# Recognizing a YgiT-type zinc finger protein

This site on a YgiT-type zinc finger protein poses a problem of mixed chemistry. Aromatic and aliphatic side chains lie among acids, histidines and accessible backbone, so a binder must cover nonpolar surface without stranding the polar groups beside it. Nothing here is measured in a laboratory: structures and outcomes alike are computed predictions.

Target sequence: MQRKRKNMMDTCIWCKNSKLRDGETDIEVNIAGEVVIFPGIKCKICPECGEKYYDADSEQQKHIDEITHRLHTHYKSLHLRRKLSRSGDSLLLRIPRDVEREYGLNENIEVEISAYDKKKIIIEVV

Starting design, a 65-residue minibinder: MREEVKRRLEEVARRVGHDVFLQFYISYAYQVIAGSLDPEELRGNPYVPEPVYEVILELYAEFRQ

This is the structural model for those sequences.
Amino acid sequence: MQRKRKNMMDTCIWCKNSKLRDGETDIEVNIAGEVVIFPGIKCKICPECGEKYYDADSEQQKHIDEITHRLHTHYKSLHLRRKLSRSGDSLLLRIPRDVEREYGLNENIEVEISAYDKKKIIIEVV
Amino acid sequence: MREEVKRRLEEVARRVGHDVFLQFYISYAYQVIAGSLDPEELRGNPYVPEPVYEVILELYAEFRQ
Repeated sequence: MQRKRKNMMDTCIWCKNSKLRDGETDIEVNIAGEVVIFPGIKCKICPECGEKYYDADSEQQKHIDEITHRLHTHYKSLHLRRKLSRSGDSLLLRIPRDVEREYGLNENIEVEISAYDKKKIIIEVV
Repeated sequence: MREEVKRRLEEVARRVGHDVFLQFYISYAYQVIAGSLDPEELRGNPYVPEPVYEVILELYAEFRQ
């Protein structure tokens, strides 16, 4: 049985006489200010304008999409806004349920609290 | 056309919370417009939400050669 060949893009849509070349690129994905780099990703590249064309069906792209989705979802679950509350003379920060689940937190977990600067408090599970 | 494609894809990707995939959506839209990618191949992709797919189809209808 004959497999139908995928249409391969061979000319840049913008540079009318520019033939695309096979190449590799590092793909940068910005997830909440953190740059994640996927090195050596195969693509078609226009030598005149540098436009890159990715294969949606490649196993490579599926891996990039899966990792990107997991990291993006992880960040969204940890980018939460909460008001402090007061109990007697103490301020409380309630651990959001999403953070509790993500880190497997419960009352038996010990944490270390440190101040980084005037705007950051770091809580590490010990 | 180039900037319009990017603008419309950025708008929809941001609206559905998928800006992290924008560079790939732009590439797919270019390939669909060029006739190199059958838009039906995007329909089952779990990382291409329906609104993004619909914008790619609109761009294809507007800009296909």

The binder's second helix lies across the target's Ile27, Tyr53 and Tyr54. Its first helix reaches the target's Trp14, and its loops meet the target helix bearing Asp65 and His72. Each mutant is made from, and compared with, the best design so far.

## The target's Trp14 patch and Met9 loop

R2H/S27F/Y30R/S36R is predicted to destabilize the complex greatly. No reliable pose emerges, so only the old contacts offer clues. Binder Arg2 forms a salt bridge with the target's Glu51, Ser27 hydrogen-bonds to the backbone of target Tyr54, and Tyr30 covers target Ile13, Trp14, Glu51 and Tyr53. Mostly neutral histidine, hydroxyl-free phenylalanine and charged arginine, respectively, seem poor replacements.

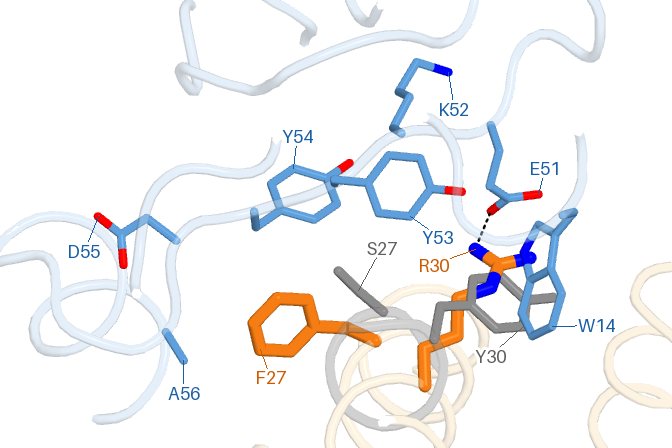
Y30R and S27F near target Trp14, Glu51, Tyr53 and Tyr54, with old side chains gray, new ones orange and target residues blue. Here and below, any dashes link polar atoms that lie close in one sampled model; the text goes by what most predictions agree on, which may be fewer bonds.

With R2W/Y30F/S36V, the modelled interaction gets weaker. Binder Trp2 lies against the target's Ile13 and Trp14 but cannot form the salt bridge. The pose shifts, and binder Phe30 retains only target Trp14, while Val36 still touches target Met9. Added hydrophobicity apparently fails to repay these losses.

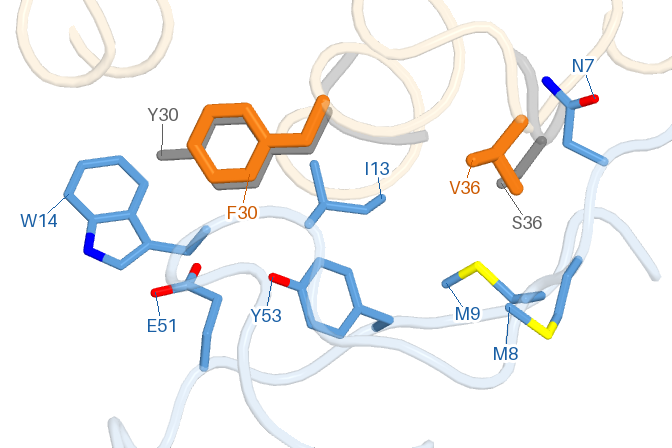
Y30F and S36V beside target Met9, Ile13, Trp14 and Tyr53.

R2W/Y28T/S36Y is expected to be a much weaker binder, and the model cannot place it with confidence. Besides giving up the salt bridge, it removes the binder ring resting on target Ala56 and adds bulk beside target Met9. Any of these could contribute.

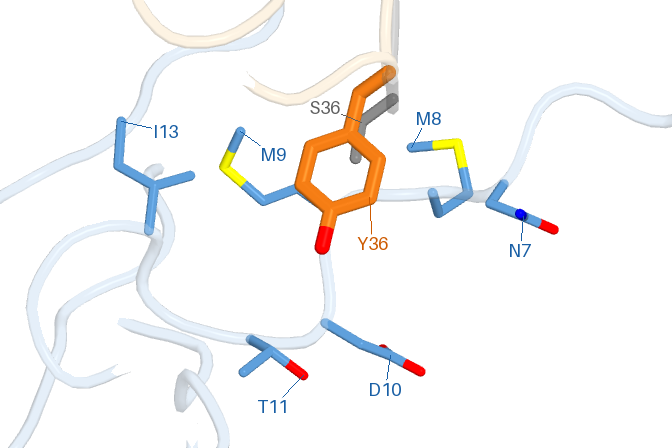
S36Y beside target Met8, Met9 and Ile13.

## The target helix from Asp65 to His72

V20F/F21N/Y30F/E41V is predicted to stabilize the complex. In the binder's loop, Val20 touched the target's Thr68 and His72; the larger Phe20 also reaches Ile31 and His69. Binder Asn21 replaces a ring lying against target Asp65 and Thr68 with hydrogen bonds to both, a plausible match for this polar spot. Binder Val41 removes a negative charge near target Asp57 and rests against it, while Phe30 keeps its predecessor's partners except Ile13. The credit cannot be divided, and all four changes are carried forward.

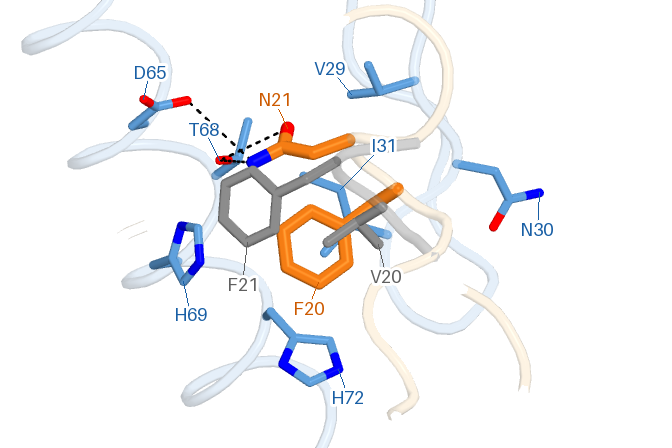
V20F and F21N among target Ile31, Asp65, Thr68, His69 and His72.

The modelled interaction gets stronger with V12A/Y47R/Y60L. Binder Tyr47 lay against the target's Asp65, Glu66 and His69, whereas Arg47 hydrogen-bonds to Asp65 through its own backbone. Positive charge may suit this acidic stretch, although no salt bridge appears. Binder His18 gains a hydrogen bond to target His69, while Asn21 loses its bond to Asp65. Binder positions 12 and 60 make no lasting target contact, so any effect there is presumably indirect. This mutant becomes the best design so far.

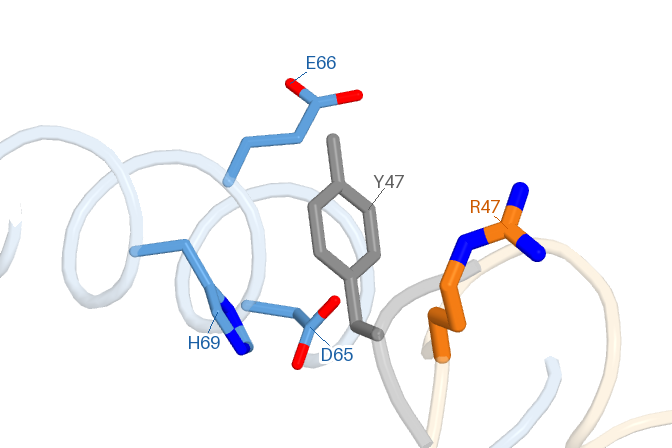
Y47R beside target Asp65, Glu66 and His69.

H18F/F20V/F30H is predicted to destabilize the complex severely, leaving no dependable pose. It removes the binder side chain bonded to target His69, shrinks the one reaching target Ile31, and sets a more polar ring against target Trp14. Both ends of the interface may suffer together.

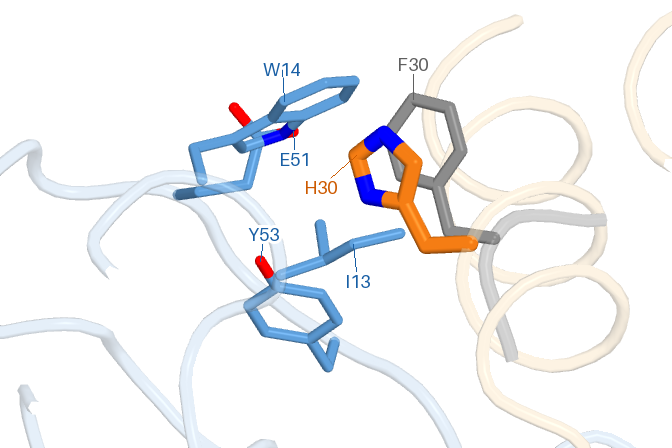
F30H beside target Ile13, Trp14, Glu51 and Tyr53.

## Around the target's Tyr54 and Ala56

R2K/F24Y/L37Q is expected to bind far more weakly. Its placement is uncertain, which leaves the cause open. Binder Phe24 sits among the target's Ile27, Tyr54, Gln61 and Ile64, where an added hydroxyl may lack room or a partner. Binder Gln37 makes a contact with target Ala56 more polar, and Lys2 keeps the charge but lacks arginine's flat group for lying against target Trp14.

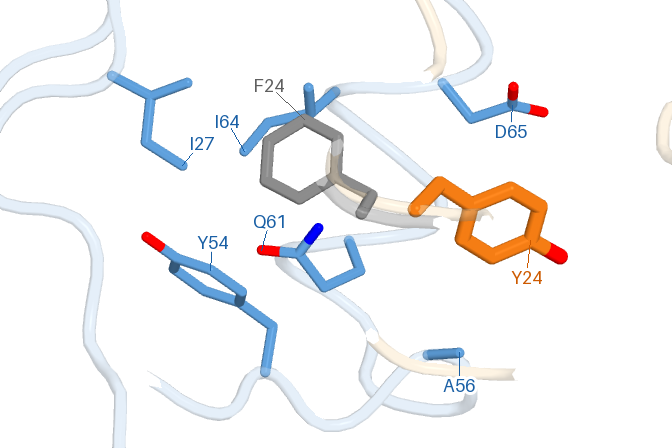
F24Y among target Ile27, Tyr54, Gln61 and Ile64.

For K6S/S36L/L37F/L42F, the modelled interaction gets much weaker, and no convincing pose is found. Serine cannot maintain binder Lys6's salt bridge with target Glu51. The other changes enlarge binder side chains near the target's Met9 and Ala56, possibly crowding them.

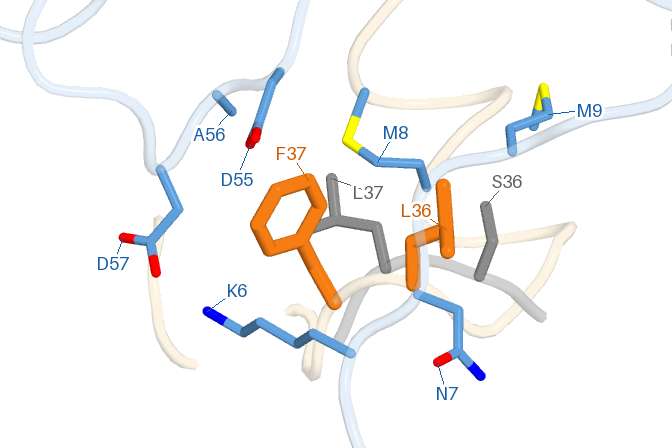
S36L and L37F near target Met9, Ala56 and Asp57.

R2Y/Y28H/D38Q is predicted to destabilize the complex markedly, with no trustworthy arrangement of the chains. Binder Tyr2 lacks the charge that pairs with target Glu51. The shorter binder His28 may not reproduce tyrosine's packing against target Tyr54 and Ala56 or its hydrogen bond to Gln61. Binder Asp38 has no regular target partner to lose.

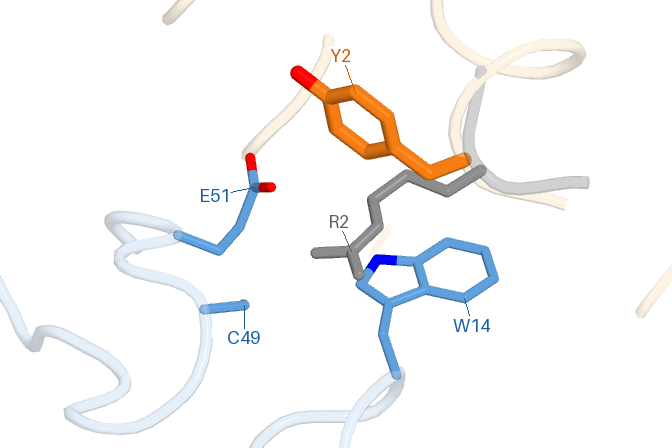
R2Y, overlaid on the earlier design's pose, beside target Trp14, Cys49 and Glu51.

## The binder's loops and the helix between them

A12V/F20V/S36T/R47Y is expected to be a far weaker binder. The pose moves, and binder Val20 touches the target's Val29 and Thr68 but loses Ile31 and both histidines. Hydrogen bonds from binder Gly17, His18 and Asn21 to the target helix disappear, suggesting that the ring at position 20 helps seat this loop. However, binder Tyr47 also loses the backbone bond to target Asp65. Binder Thr36 stays on target Met9, and Val12 remains out of steady contact.

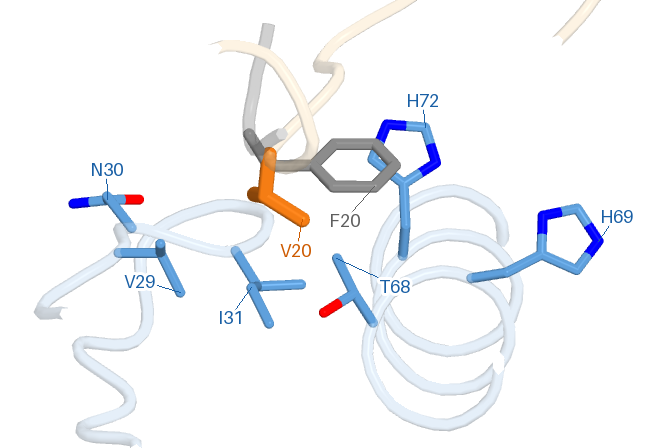
F20V among target Val29, Ile31, Thr68, His69 and His72.

Q23K/F24L/N45K/P46N weakens the modelled interaction. Binder Leu24 keeps only the target's Tyr54, and Lys23 leaves target Ile27, so the central packing thins. Binder Lys45 loses asparagine's hydrogen bond to target Glu66 and its contact with Lys62, while Asn46 moves from target Ala56 and Asp65 to Glu66 and His69. Placing a positive charge near acids evidently does not guarantee pairing.

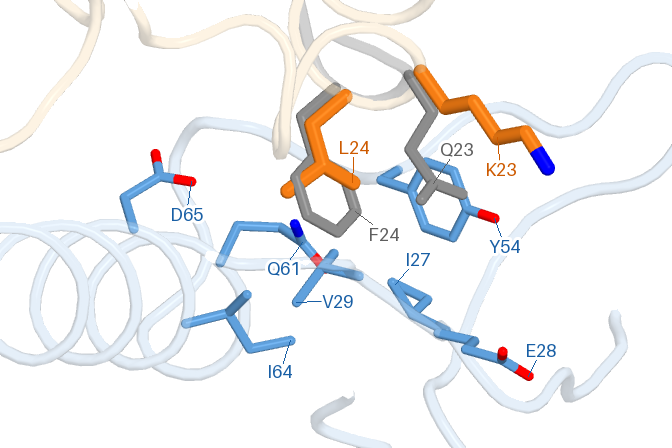
F24L and Q23K near target Ile27, Tyr54, Gln61 and Ile64.

K6Y/H18I/F30L/S36V is predicted to destabilize the complex. Binder Leu30 keeps all of phenylalanine's partners, and Val36 still meets target Met9. The clearer losses are polar: binder Tyr6 trades the salt bridge with target Glu51 for a hydrogen bond, Ile18 leaves target His69, and Gly17 no longer bonds to target His72. These seem the likelier causes.

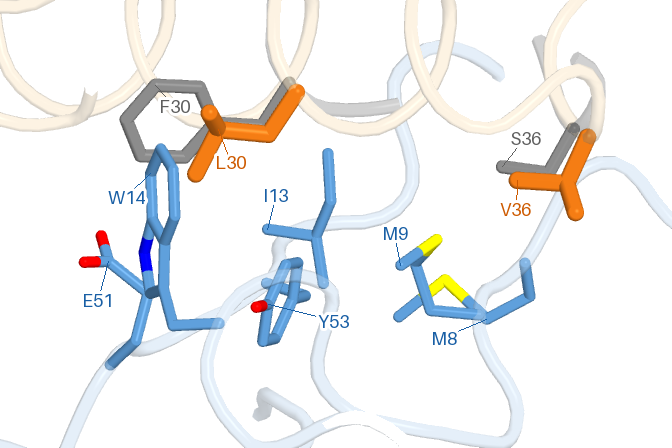
F30L and S36V beside target Met9, Ile13, Trp14 and Tyr53.

The modelled interaction gets far weaker with S27V/F30Y/S36D/N45F. Binder Val27 still touches target Tyr54 but has no hydroxyl for its backbone. Binder Phe45 swaps the bond to target Glu66 for packing against His69, Tyr30 holds only target Trp14, and Lys6 loses its salt bridge. A new backbone-to-backbone bond between binder Asp36 and target Met8 does not appear to compensate. Since Tyr30 fits this patch in the starting design, its poor contact here may reflect the accompanying changes.

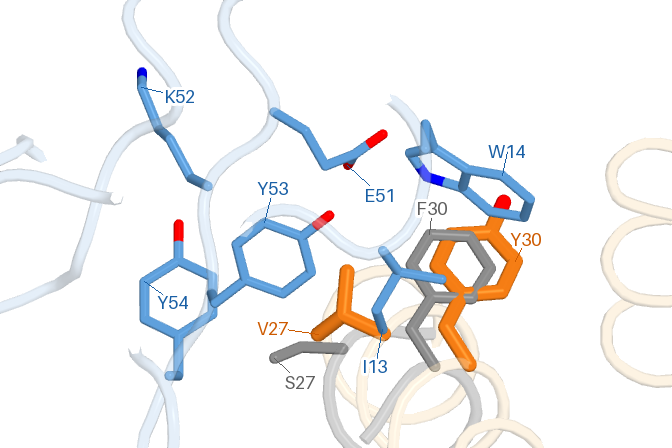
F30Y and S27V near target Trp14, Glu51, Tyr53 and Tyr54.

F20V/S36T/R47Y is expected to be a much weaker binder. Binder Val20 again reaches only the target's Val29 and Thr68, and the same loop hydrogen bonds vanish. Binder Tyr47 rests on target Asp65 and Glu66, while Thr36 merely grazes the target's Met9 region. The large predicted loss seen earlier therefore does not require A12V, although these three changes remain inseparable.

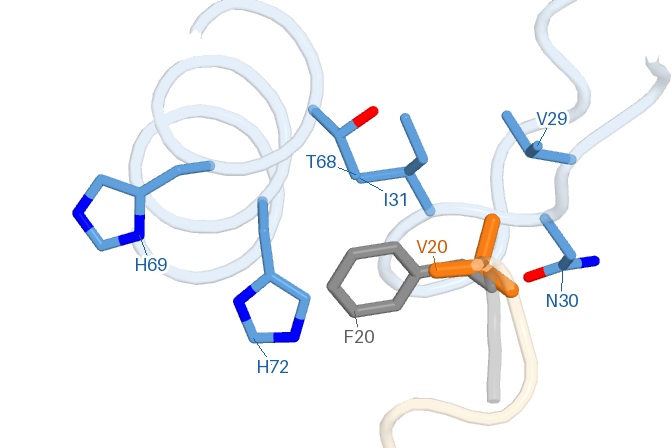
F20V beside target Val29, Thr68, His69 and His72.

R2Q/G17I/S27E/N45F is predicted to destabilize the complex greatly, and the model settles on no credible pose. Binder Gln2 gives up the charge facing target Glu51, while Glu27 and Phe45 replace small hydrogen-bonding side chains. Isoleucine may also distort the loop where binder Gly17 offers its backbone to target His72.

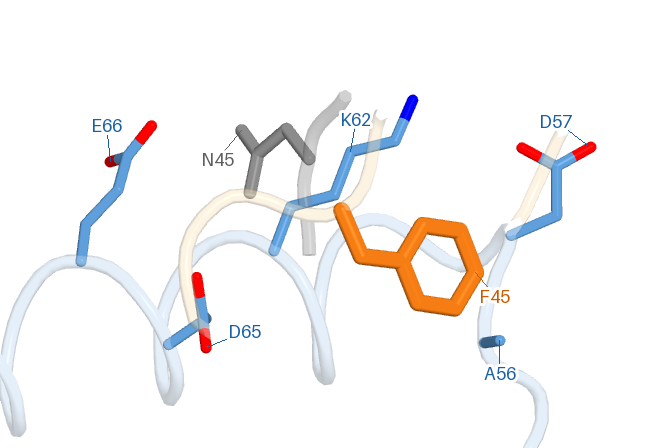
N45F, overlaid on the earlier design's pose, near target Lys62, Asp65 and Glu66.

With N21Y/Y28S/S36V/P46Q, the modelled interaction gets much weaker. Binder Tyr21 touches target Thr68 without asparagine's hydrogen bond. Binder Ser28 loses the target's Tyr54 and Gln61 and only brushes Ala56, while Gln46 gives up proline's contacts. Binder Val36 adds target Met8, and Arg47 gains a salt bridge with target Asp65, but these gains apparently cannot offset the lost packing and hydrogen bonds.

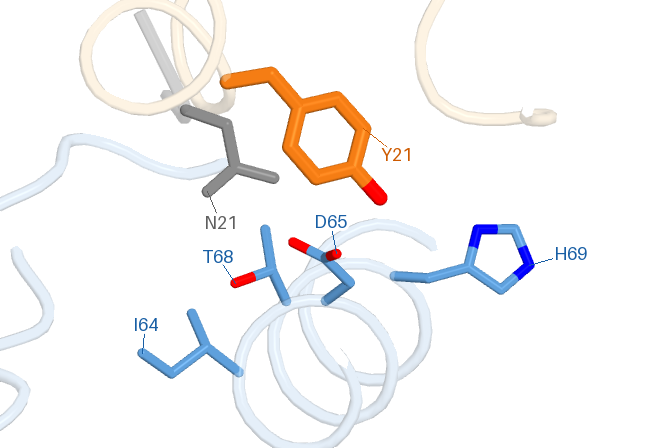
N21Y beside target Asp65, Thr68 and His69.

## The interface as a whole

The best design overall combines V20F/F21N/Y30F/E41V with V12A/Y47R/Y60L. It is predicted to bind far more strongly than the starting design, with a confidently modelled interface.

Final sequence: MREEVKRRLEEAARRVGHDFNLQFYISYAFQVIAGSLDPEVLRGNPRVPEPVYEVILELLAEFRQ

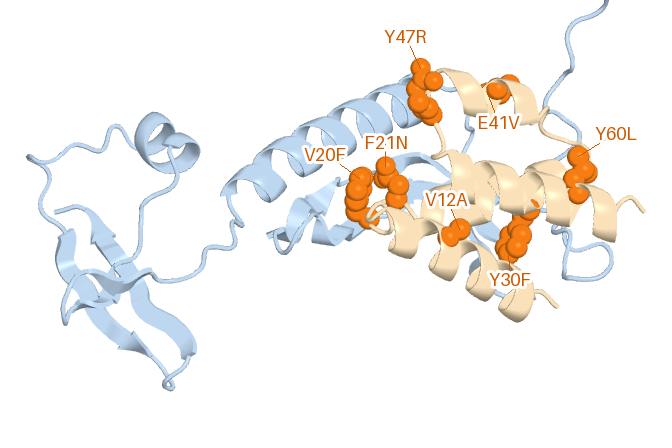
The final complex, with the target pale blue, the binder pale orange and side chains that differ from the start as orange spheres.

Every mutant carries several changes, so preferences at single positions are inferences. The predictions favor a hydrophobic framework: binder Phe20 against the target's Ile31 and helix histidines, Phe24 between target Ile27 and Ile64, Tyr28 over target Ala56, and a largely nonpolar side chain such as Phe30 on the Trp14 patch.

Around that framework, they favor binder Arg2 and Lys6 pairing with target Glu51, and Ser27 and Gln31 bonding to the backbone of target Tyr54. Along the target helix, they favor binder Gly17, His18, Asn21, Asn45 and Arg47 as hydrogen-bond partners, with Pro46 packed alongside. They also favor keeping binder Ser36 small and position 41 uncharged near target Asp57. The changes to avoid, by these predictions, are shrinking the rings at binder positions 20, 24 and 28, removing the positive charges beside target Glu51, and exchanging well-placed hydrogen bonds for hydrophobic bulk.